# Side-chain swaps in a minibinder against Fibrobacter hemagglutinin

The target is hemagglutinin from Fibrobacter.

Target sequence: MKIHALNYRTLRNEEFLGLHKYFVEQTASITSEEIRKSIEAYRTSVTEYANLIEVSVDESAARAVSRLDSERNAAYSSCRNFAKSLKSLADSGVVATGERLRKIFAENADPTRLNQDQSTGTFTNLINTLKEIGDDKLSACGFKPWLENLESKHNEYLTAVQNRNKEIASKVADANKVYRERCLEGFGIVTTLAIGKATLDKDEGCIQFINAVNSHIDQKKVHLKLRKGKGKNTTESPETTVVEFPTETKEEENAA

Starting binder: MEAVREFLEERPYVSKEEREFFLDFVEGMAERNRLSDDDIQILLDIFDEQYGFYAWRRRLRRR

A model of the two together, with the target as the first chain:
Amino acid sequence: MKIHALNYRTLRNEEFLGLHKYFVEQTASITSEEIRKSIEAYRTSVTEYANLIEVSVDESAARAVSRLDSERNAAYSSCRNFAKSLKSLADSGVVATGERLRKIFAENADPTRLNQDQSTGTFTNLINTLKEIGDDKLSACGFKPWLENLESKHNEYLTAVQNRNKEIASKVADANKVYRERCLEGFGIVTTLAIGKATLDKDEGCIQFINAVNSHIDQKKVHLKLRKGKGKNTTESPETTVVEFPTETKEEENAA
Amino acid sequence: MEAVREFLEERPYVSKEEREFFLDFVEGMAERNRLSDDDIQILLDIFDEQYGFYAWRRRLRRR
């Protein structure tokens, strides 16, 4: 009497969680007092994994994105105010560039009134339009440092968003491994004790649990092959198609 | 119970928590039934077949 093999590493987060929720539900057939603590620990591990699936954003990374969005908006306002201030200069070499700057700001959407996703495209377009004026004209009117500051803040914002996204992905990946291992440990304990009880005492609840688990594993293996289309490798990789705990079942031993 | 504990301690890839759950199970079985030496050996064989494979082959090894 063994638990059939399944490669748990190939499961998506929701698939892994759904599978272990089903296994925990099947422990209801086990009335053995000797297994009760192990079932409770297993259920707890599955509940903790369910809670992890709801991703938390690191507060530090989120604050950096929010701060740099505000600084980018302030840099825009400074650029617009500088363009307004050029009206006070009576230098004919500056007047035409000043008028062009003010026209660009008047004719383009104010990105500070948009949400962060919408404003990013607007800032990119605005900065490119301002650059089309030409470096020599922008320097001559003194606008060049203001444009450089706006572009710097825009690029810092984009980098902060990328860093936040990388950190979220890394955090989920690292914690995911730990919580999945706890679920697999709990599963391994409960199934081992259930096999022991079924073997020594012919415990009908444990037998029913083992049969339900194995039936569901077999169905899942079929669904994984059909739903995912072609396998990534028709020769199974050791970790991809058949294997995981408790994999020493007859079908998968031959594949290794 | 000492024999069961020694059996489990000889397997470095079995966690402290896993050992305590198995020991608690054996103690609970012994409280409800007489466990012969043969019964204990059956449980140890089941553990080896099931858990040795878990820890050694499919479950990531502990550092």

Every structure and binding outcome described here is computed, not measured.

## Phe25 to Leu

Problem: What happens when binder Phe25, in helix 2, becomes Leu?

Solution: Predicted affinity is far lower. Phe25 rests against target Glu34, Ile35, Leu193 and Lys197, whereas the Leu variant cannot be placed reliably. Leucine is probably too small to span this patch, so Phe stays.

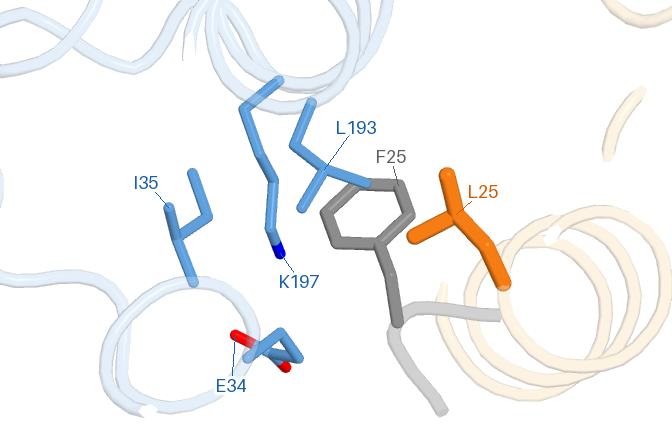
Phe25 to Leu, with the old side chain gray, the new one orange, and target Glu34, Ile35, Leu193 and Lys197 blue. The close-ups each come from a single predicted structure, whose polar contacts are dashed; the text counts only contacts that most of the models share.

## Leu60 to Arg

Problem: How does swapping binder Leu60 to Arg in helix 3 fare?

Solution: Predicted affinity is essentially unchanged. The contact with target Arg9 disappears, as does binder Glu49's packing against target Lys2, suggesting that neither matters much. Leu stays.

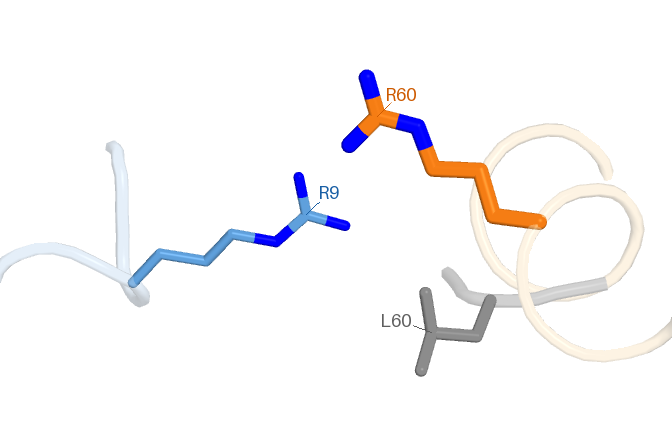
Leu60 to Arg near target Arg9, with the old binder overlaid on the new pose.

## Phe47 to Gly

Problem: Does binder Phe47 to Gly, in helix 3, help or hurt?

Solution: It is expected to hurt greatly and is dropped. Phe47 only grazes target Thr192, yet without it no dependable complex emerges. Glycine may loosen the helix or hollow out the binder's core.

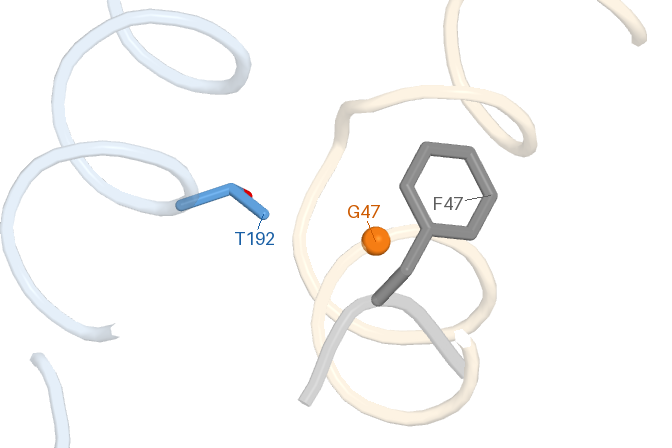
Phe47 to Gly beside target Thr192.

## Arg32 to Lys

Problem: What follows from swapping binder Arg32 to Lys in helix 2?

Solution: Little change in affinity is predicted. Arg32 touches target Glu33 and forms a salt bridge with Glu34. In a shifted pose, Lys loses Glu33 and nears the target's positive Lys197, but keeps the bridge, which may be enough. Arg stays.

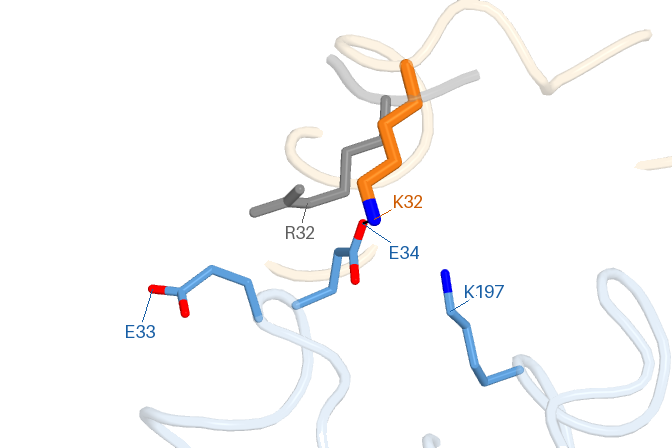
Arg32 to Lys with target Glu33, Glu34 and Lys197.

## Arg32 to Pro

Problem: What if binder Arg32 becomes Pro instead?

Solution: Predicted affinity is much lower, so the swap is discarded. Contacts with target Glu33 and Glu34 vanish, the pose moves, and binder Met29 leaves target Lys197. Proline cannot form a salt bridge and probably distorts the helix too.

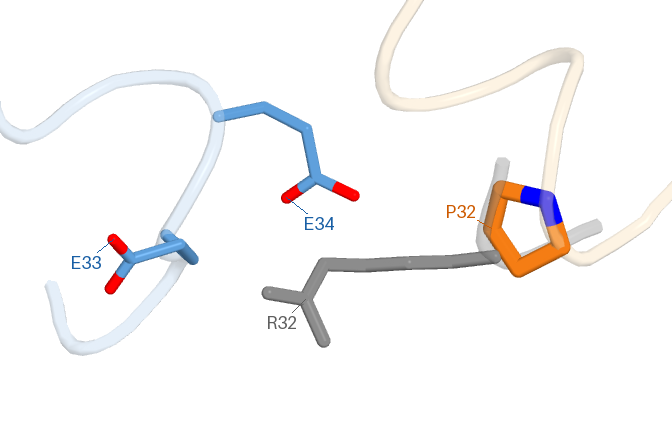
Arg32 to Pro with target Glu33 and Glu34.

## Arg57 to His

Problem: What does binder Arg57 to His do in helix 3?

Solution: Predicted affinity holds level. Arg57 has no consistent partner, while His meets target Thr247 in a shifted pose. That residue lies in the target's polar, possibly flexible tail, which may offer little grip. Arg stays.

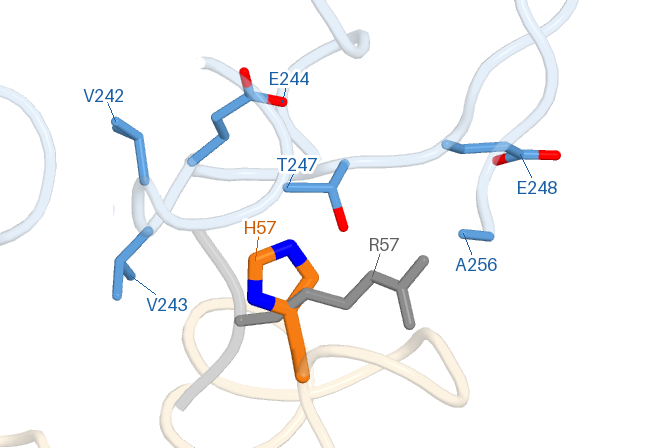
Arg57 to His with target residues including Glu244, Thr247 and Glu248.

## Tyr54 to Phe

Problem: Binder Tyr54 to Phe removes a hydroxyl from helix 3. With what effect?

Solution: Predicted affinity is higher, making this the best design so far. The ring still lies against target Gly188 but loses its hydrogen bond to Thr191. The pose shifts, and binder Ser15 loses its bond to target Glu185. Phe may settle better because it has no hydroxyl to pull away from water.

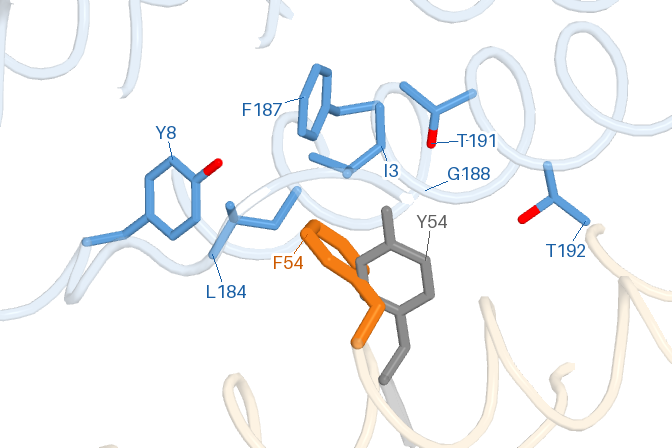
Tyr54 to Phe with target residues including Tyr8, Leu184, Gly188 and Thr191.

## Phe25 to Trp

Problem: With Phe54 carried forward, how does binder Phe25 to Trp fare?

Solution: The swap is expected to hurt severely. Phe25 fits against target Glu34, Ile35 and Leu193, but Trp leaves the binder's placement uncertain. Together with the Leu result, this suggests a site selective for size and shape. Phe stays.

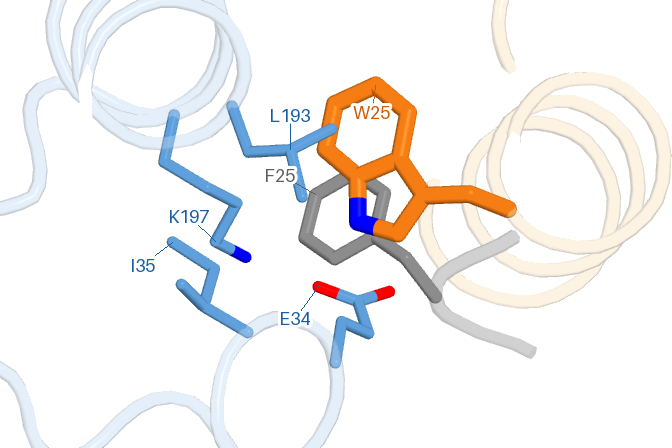
Phe25 to Trp with target Glu34, Ile35, Leu193 and Lys197.

## Asp24 to Glu

Problem: What comes of lengthening binder Asp24 to Glu in helix 2?

Solution: Predicted affinity is lower, so Asp stays. Asp only brushes target Lys37, while Glu forms a salt bridge with it. Elsewhere, binder Ser15 regains target Glu185, but binder Gln50 loses target Ile195. These contacts do not clearly explain the decline, though exposed salt bridges often add little.

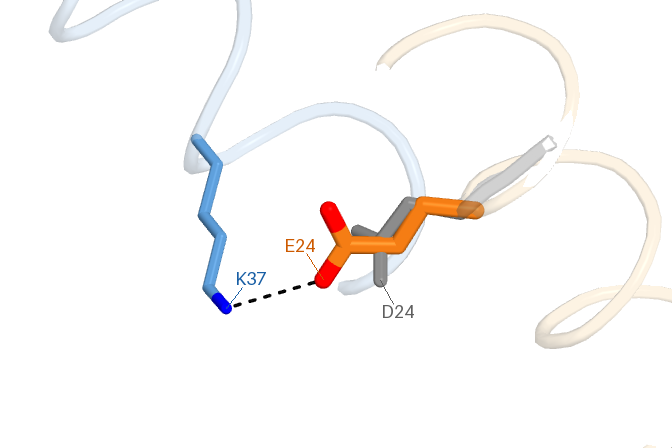
Asp24 to Glu beside target Lys37.

## Asp39 to Val

Problem: How does the binder respond to Asp39 to Val, early in helix 3?

Solution: Its predicted affinity is far lower. Asp39 touches target Leu200, and although Val might seem a natural partner for leucine, the variant finds no reliable placement. Asp may stabilize the start of the helix, where negative charge is favorable, and it stays.

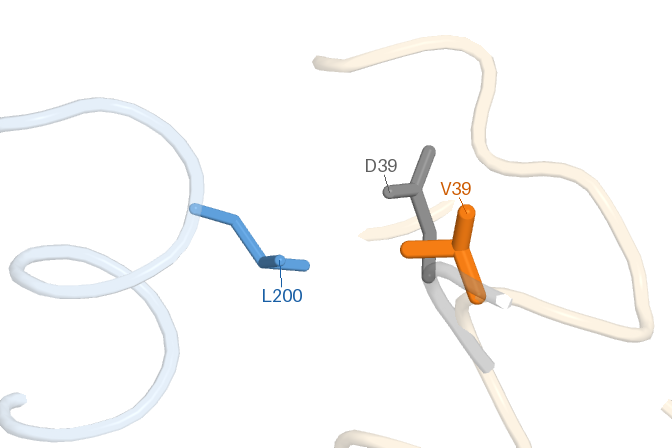
Asp39 to Val near target Leu200, with the variant overlaid on the earlier pose.

## Gln50 to Asn

Problem: What does shortening binder Gln50 to Asn in helix 3 do?

Solution: This step leaves predicted affinity about the same. Gln hydrogen-bonds to target Thr191 and touches Thr192 and Ile195. In a shifted pose, Asn bonds to both threonines and still reaches Ile195, so either amide seems to serve. Gln stays.

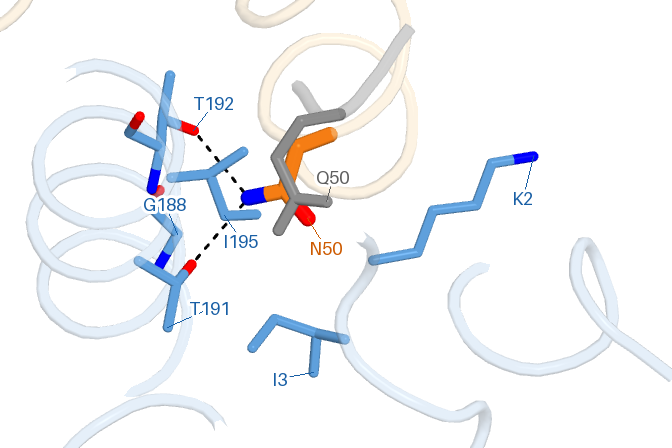
Gln50 to Asn with target residues including Thr191, Thr192 and Ile195.

## Gln50 to Tyr

Problem: What if binder Gln50 becomes Tyr?

Solution: This is expected to hurt and is dropped. Tyr keeps target Ile195 and hydrogen-bonds to the backbone of Lys2 and Ile3, but gives up Thr191 and Thr192. The bulky ring may suit this spot less well than an amide.

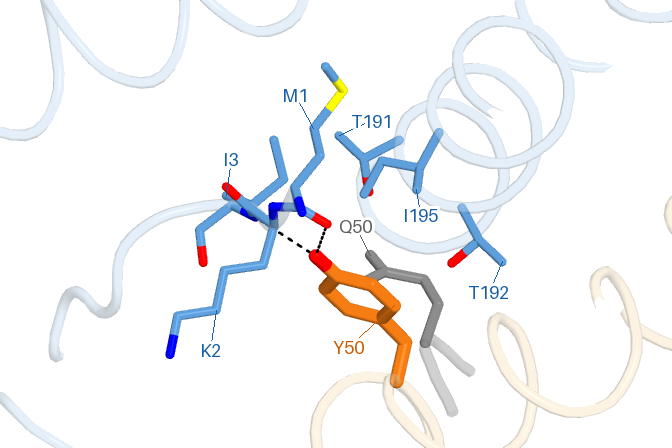
Gln50 to Tyr with target residues including Lys2, Ile3, Thr191 and Ile195.

## Leu43 to Thr

Problem: How does binder Leu43 to Thr, in helix 3, turn out?

Solution: Predicted affinity is much lower, so Leu stays. Leu43 covers target Gly196 and Leu200, while the Thr variant yields no trustworthy complex. Short, polar threonine probably cannot fill the nonpolar hollow over the glycine.

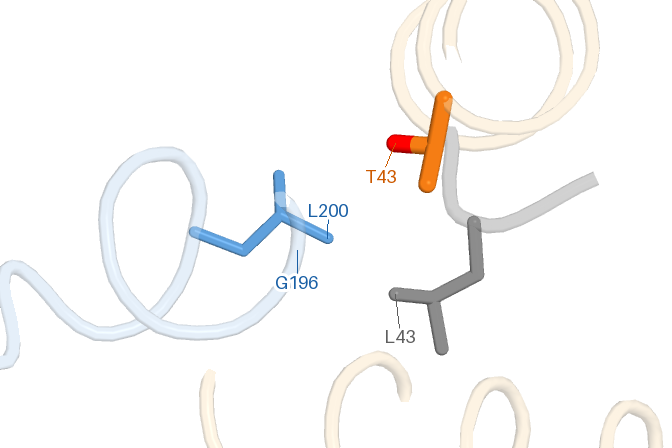
Leu43 to Thr with target Gly196 and Leu200.

## Arg62 to Val

Problem: What is the effect of binder Arg62 to Val, at the end of helix 3?

Solution: The swap is expected to hurt, so Arg stays. Neither side chain holds a lasting target contact, although binder Gln50 loses target Ile195. The cause is unclear and may be indirect.

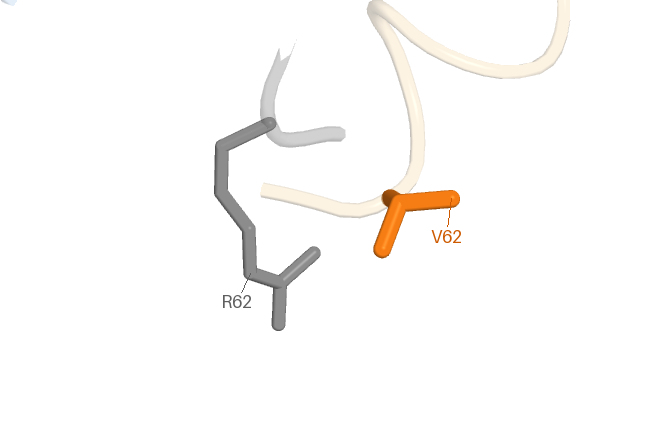
Arg62 to Val, with the old binder overlaid on the new pose and no target residue close enough to draw.

## Glu18 to Asn

Problem: Does binder Glu18 to Asn, in helix 2, help or hurt?

Solution: It is expected to help, and joins Phe54 in the best design so far. Glu18 sits near target Glu185, also negative. Asn instead hydrogen-bonds to that residue's backbone and keeps the contact with Ile189. Binder Gln50 and Tyr51 also gain hydrogen bonds, to target Ile3 and Thr192 respectively. Relieving the repulsion plausibly lets the binder seat better.

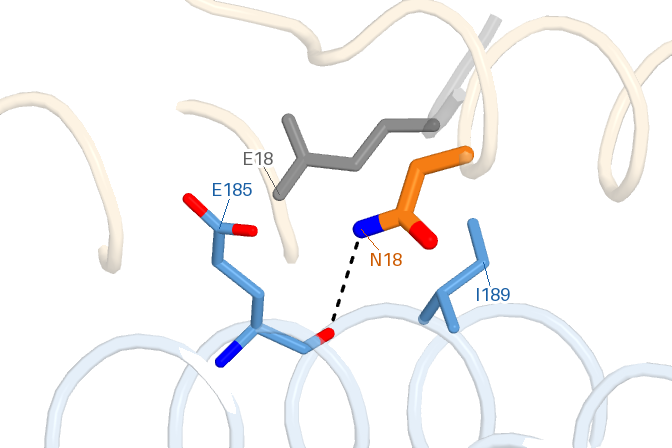
Glu18 to Asn with target Glu185 and Ile189.

## Asn33 to Arg

Problem: What happens when Asn33, in a binder loop, becomes Arg?

Solution: Predicted affinity is similar. A hydrogen bond to target Asp201 gives way to a salt bridge with it and a bond to the backbone of Leu200. The cost of immobilizing arginine may cancel any gain. Asn stays.

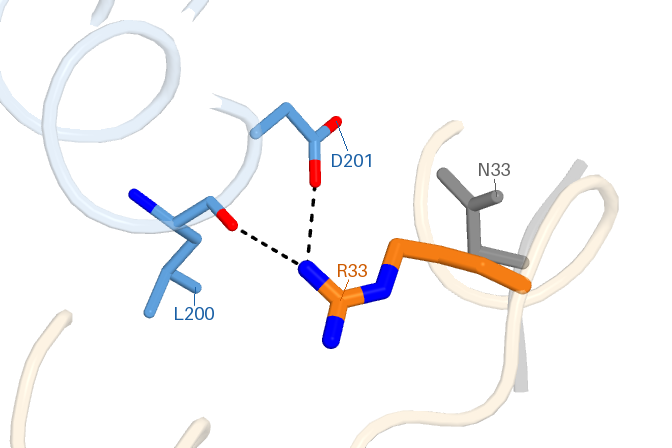
Asn33 to Arg with target Leu200 and Asp201.

## Gly28 to Met

Problem: What results from binder Gly28 to Met in helix 2?

Solution: No real change in affinity is expected. Gly scarcely reaches target Glu34, whereas Met lies against Glu33 and Glu34. These charged neighbors probably offer a nonpolar side chain little reward. Gly stays.

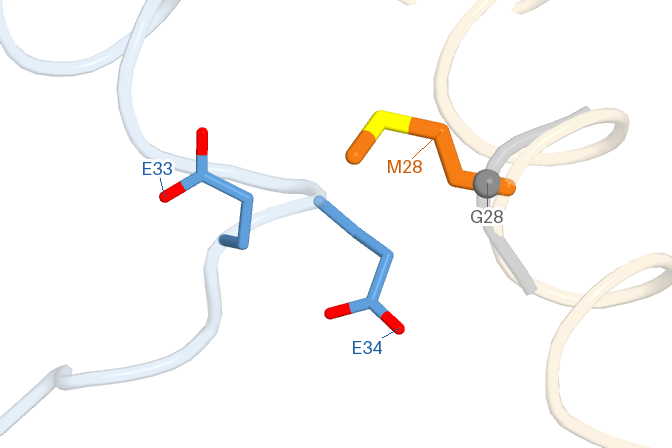
Gly28 to Met with target Glu33 and Glu34.

## What this target wants from a binder

The best design overall carries Tyr54 to Phe and Glu18 to Asn, and its predicted affinity is far higher than the starting binder's.

Final binder: MEAVREFLEERPYVSKENREFFLDFVEGMAERNRLSDDDIQILLDIFDEQYGFFAWRRRLRRR

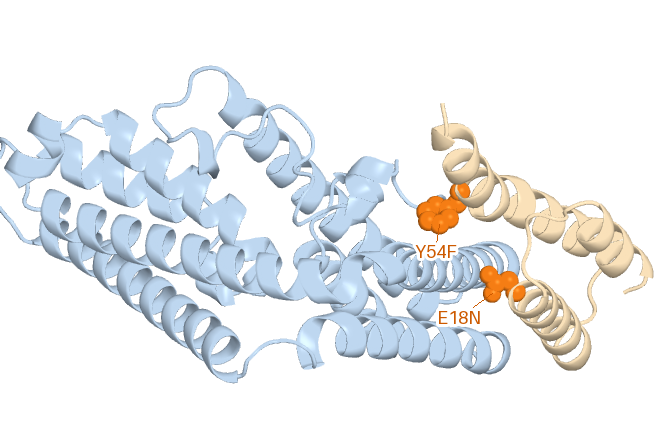
The final complex, with the target pale blue, the binder pale orange, and binder Asn18 and Phe54 as orange spheres.

The predictions favor a largely nonpolar face across two binder helices. In helix 2, Phe21, Phe22, Phe25 and Met29 cover target Ile35, Ile189, Leu193 and Leu200, with Phe strongly preferred to Leu or Trp at position 25. In helix 3, they favor Leu43 over target Gly196 and Leu200, Phe47 beside target Thr192, and the hydroxyl-free Phe54, which ends up against target Tyr8 and Leu184.

Around that face, they favor neutral Asn at binder position 18 near target Glu185, Arg or Lys at 32 opposite target Glu34, Asp at 39, and an amide at 50. They argue against facing target Glu185 with an acid at position 18, shrinking the central nonpolar side chains, or introducing Gly or Pro into the contacting helices. Extra contacts at binder positions 24, 28, 33 and 57 bring no predicted gain.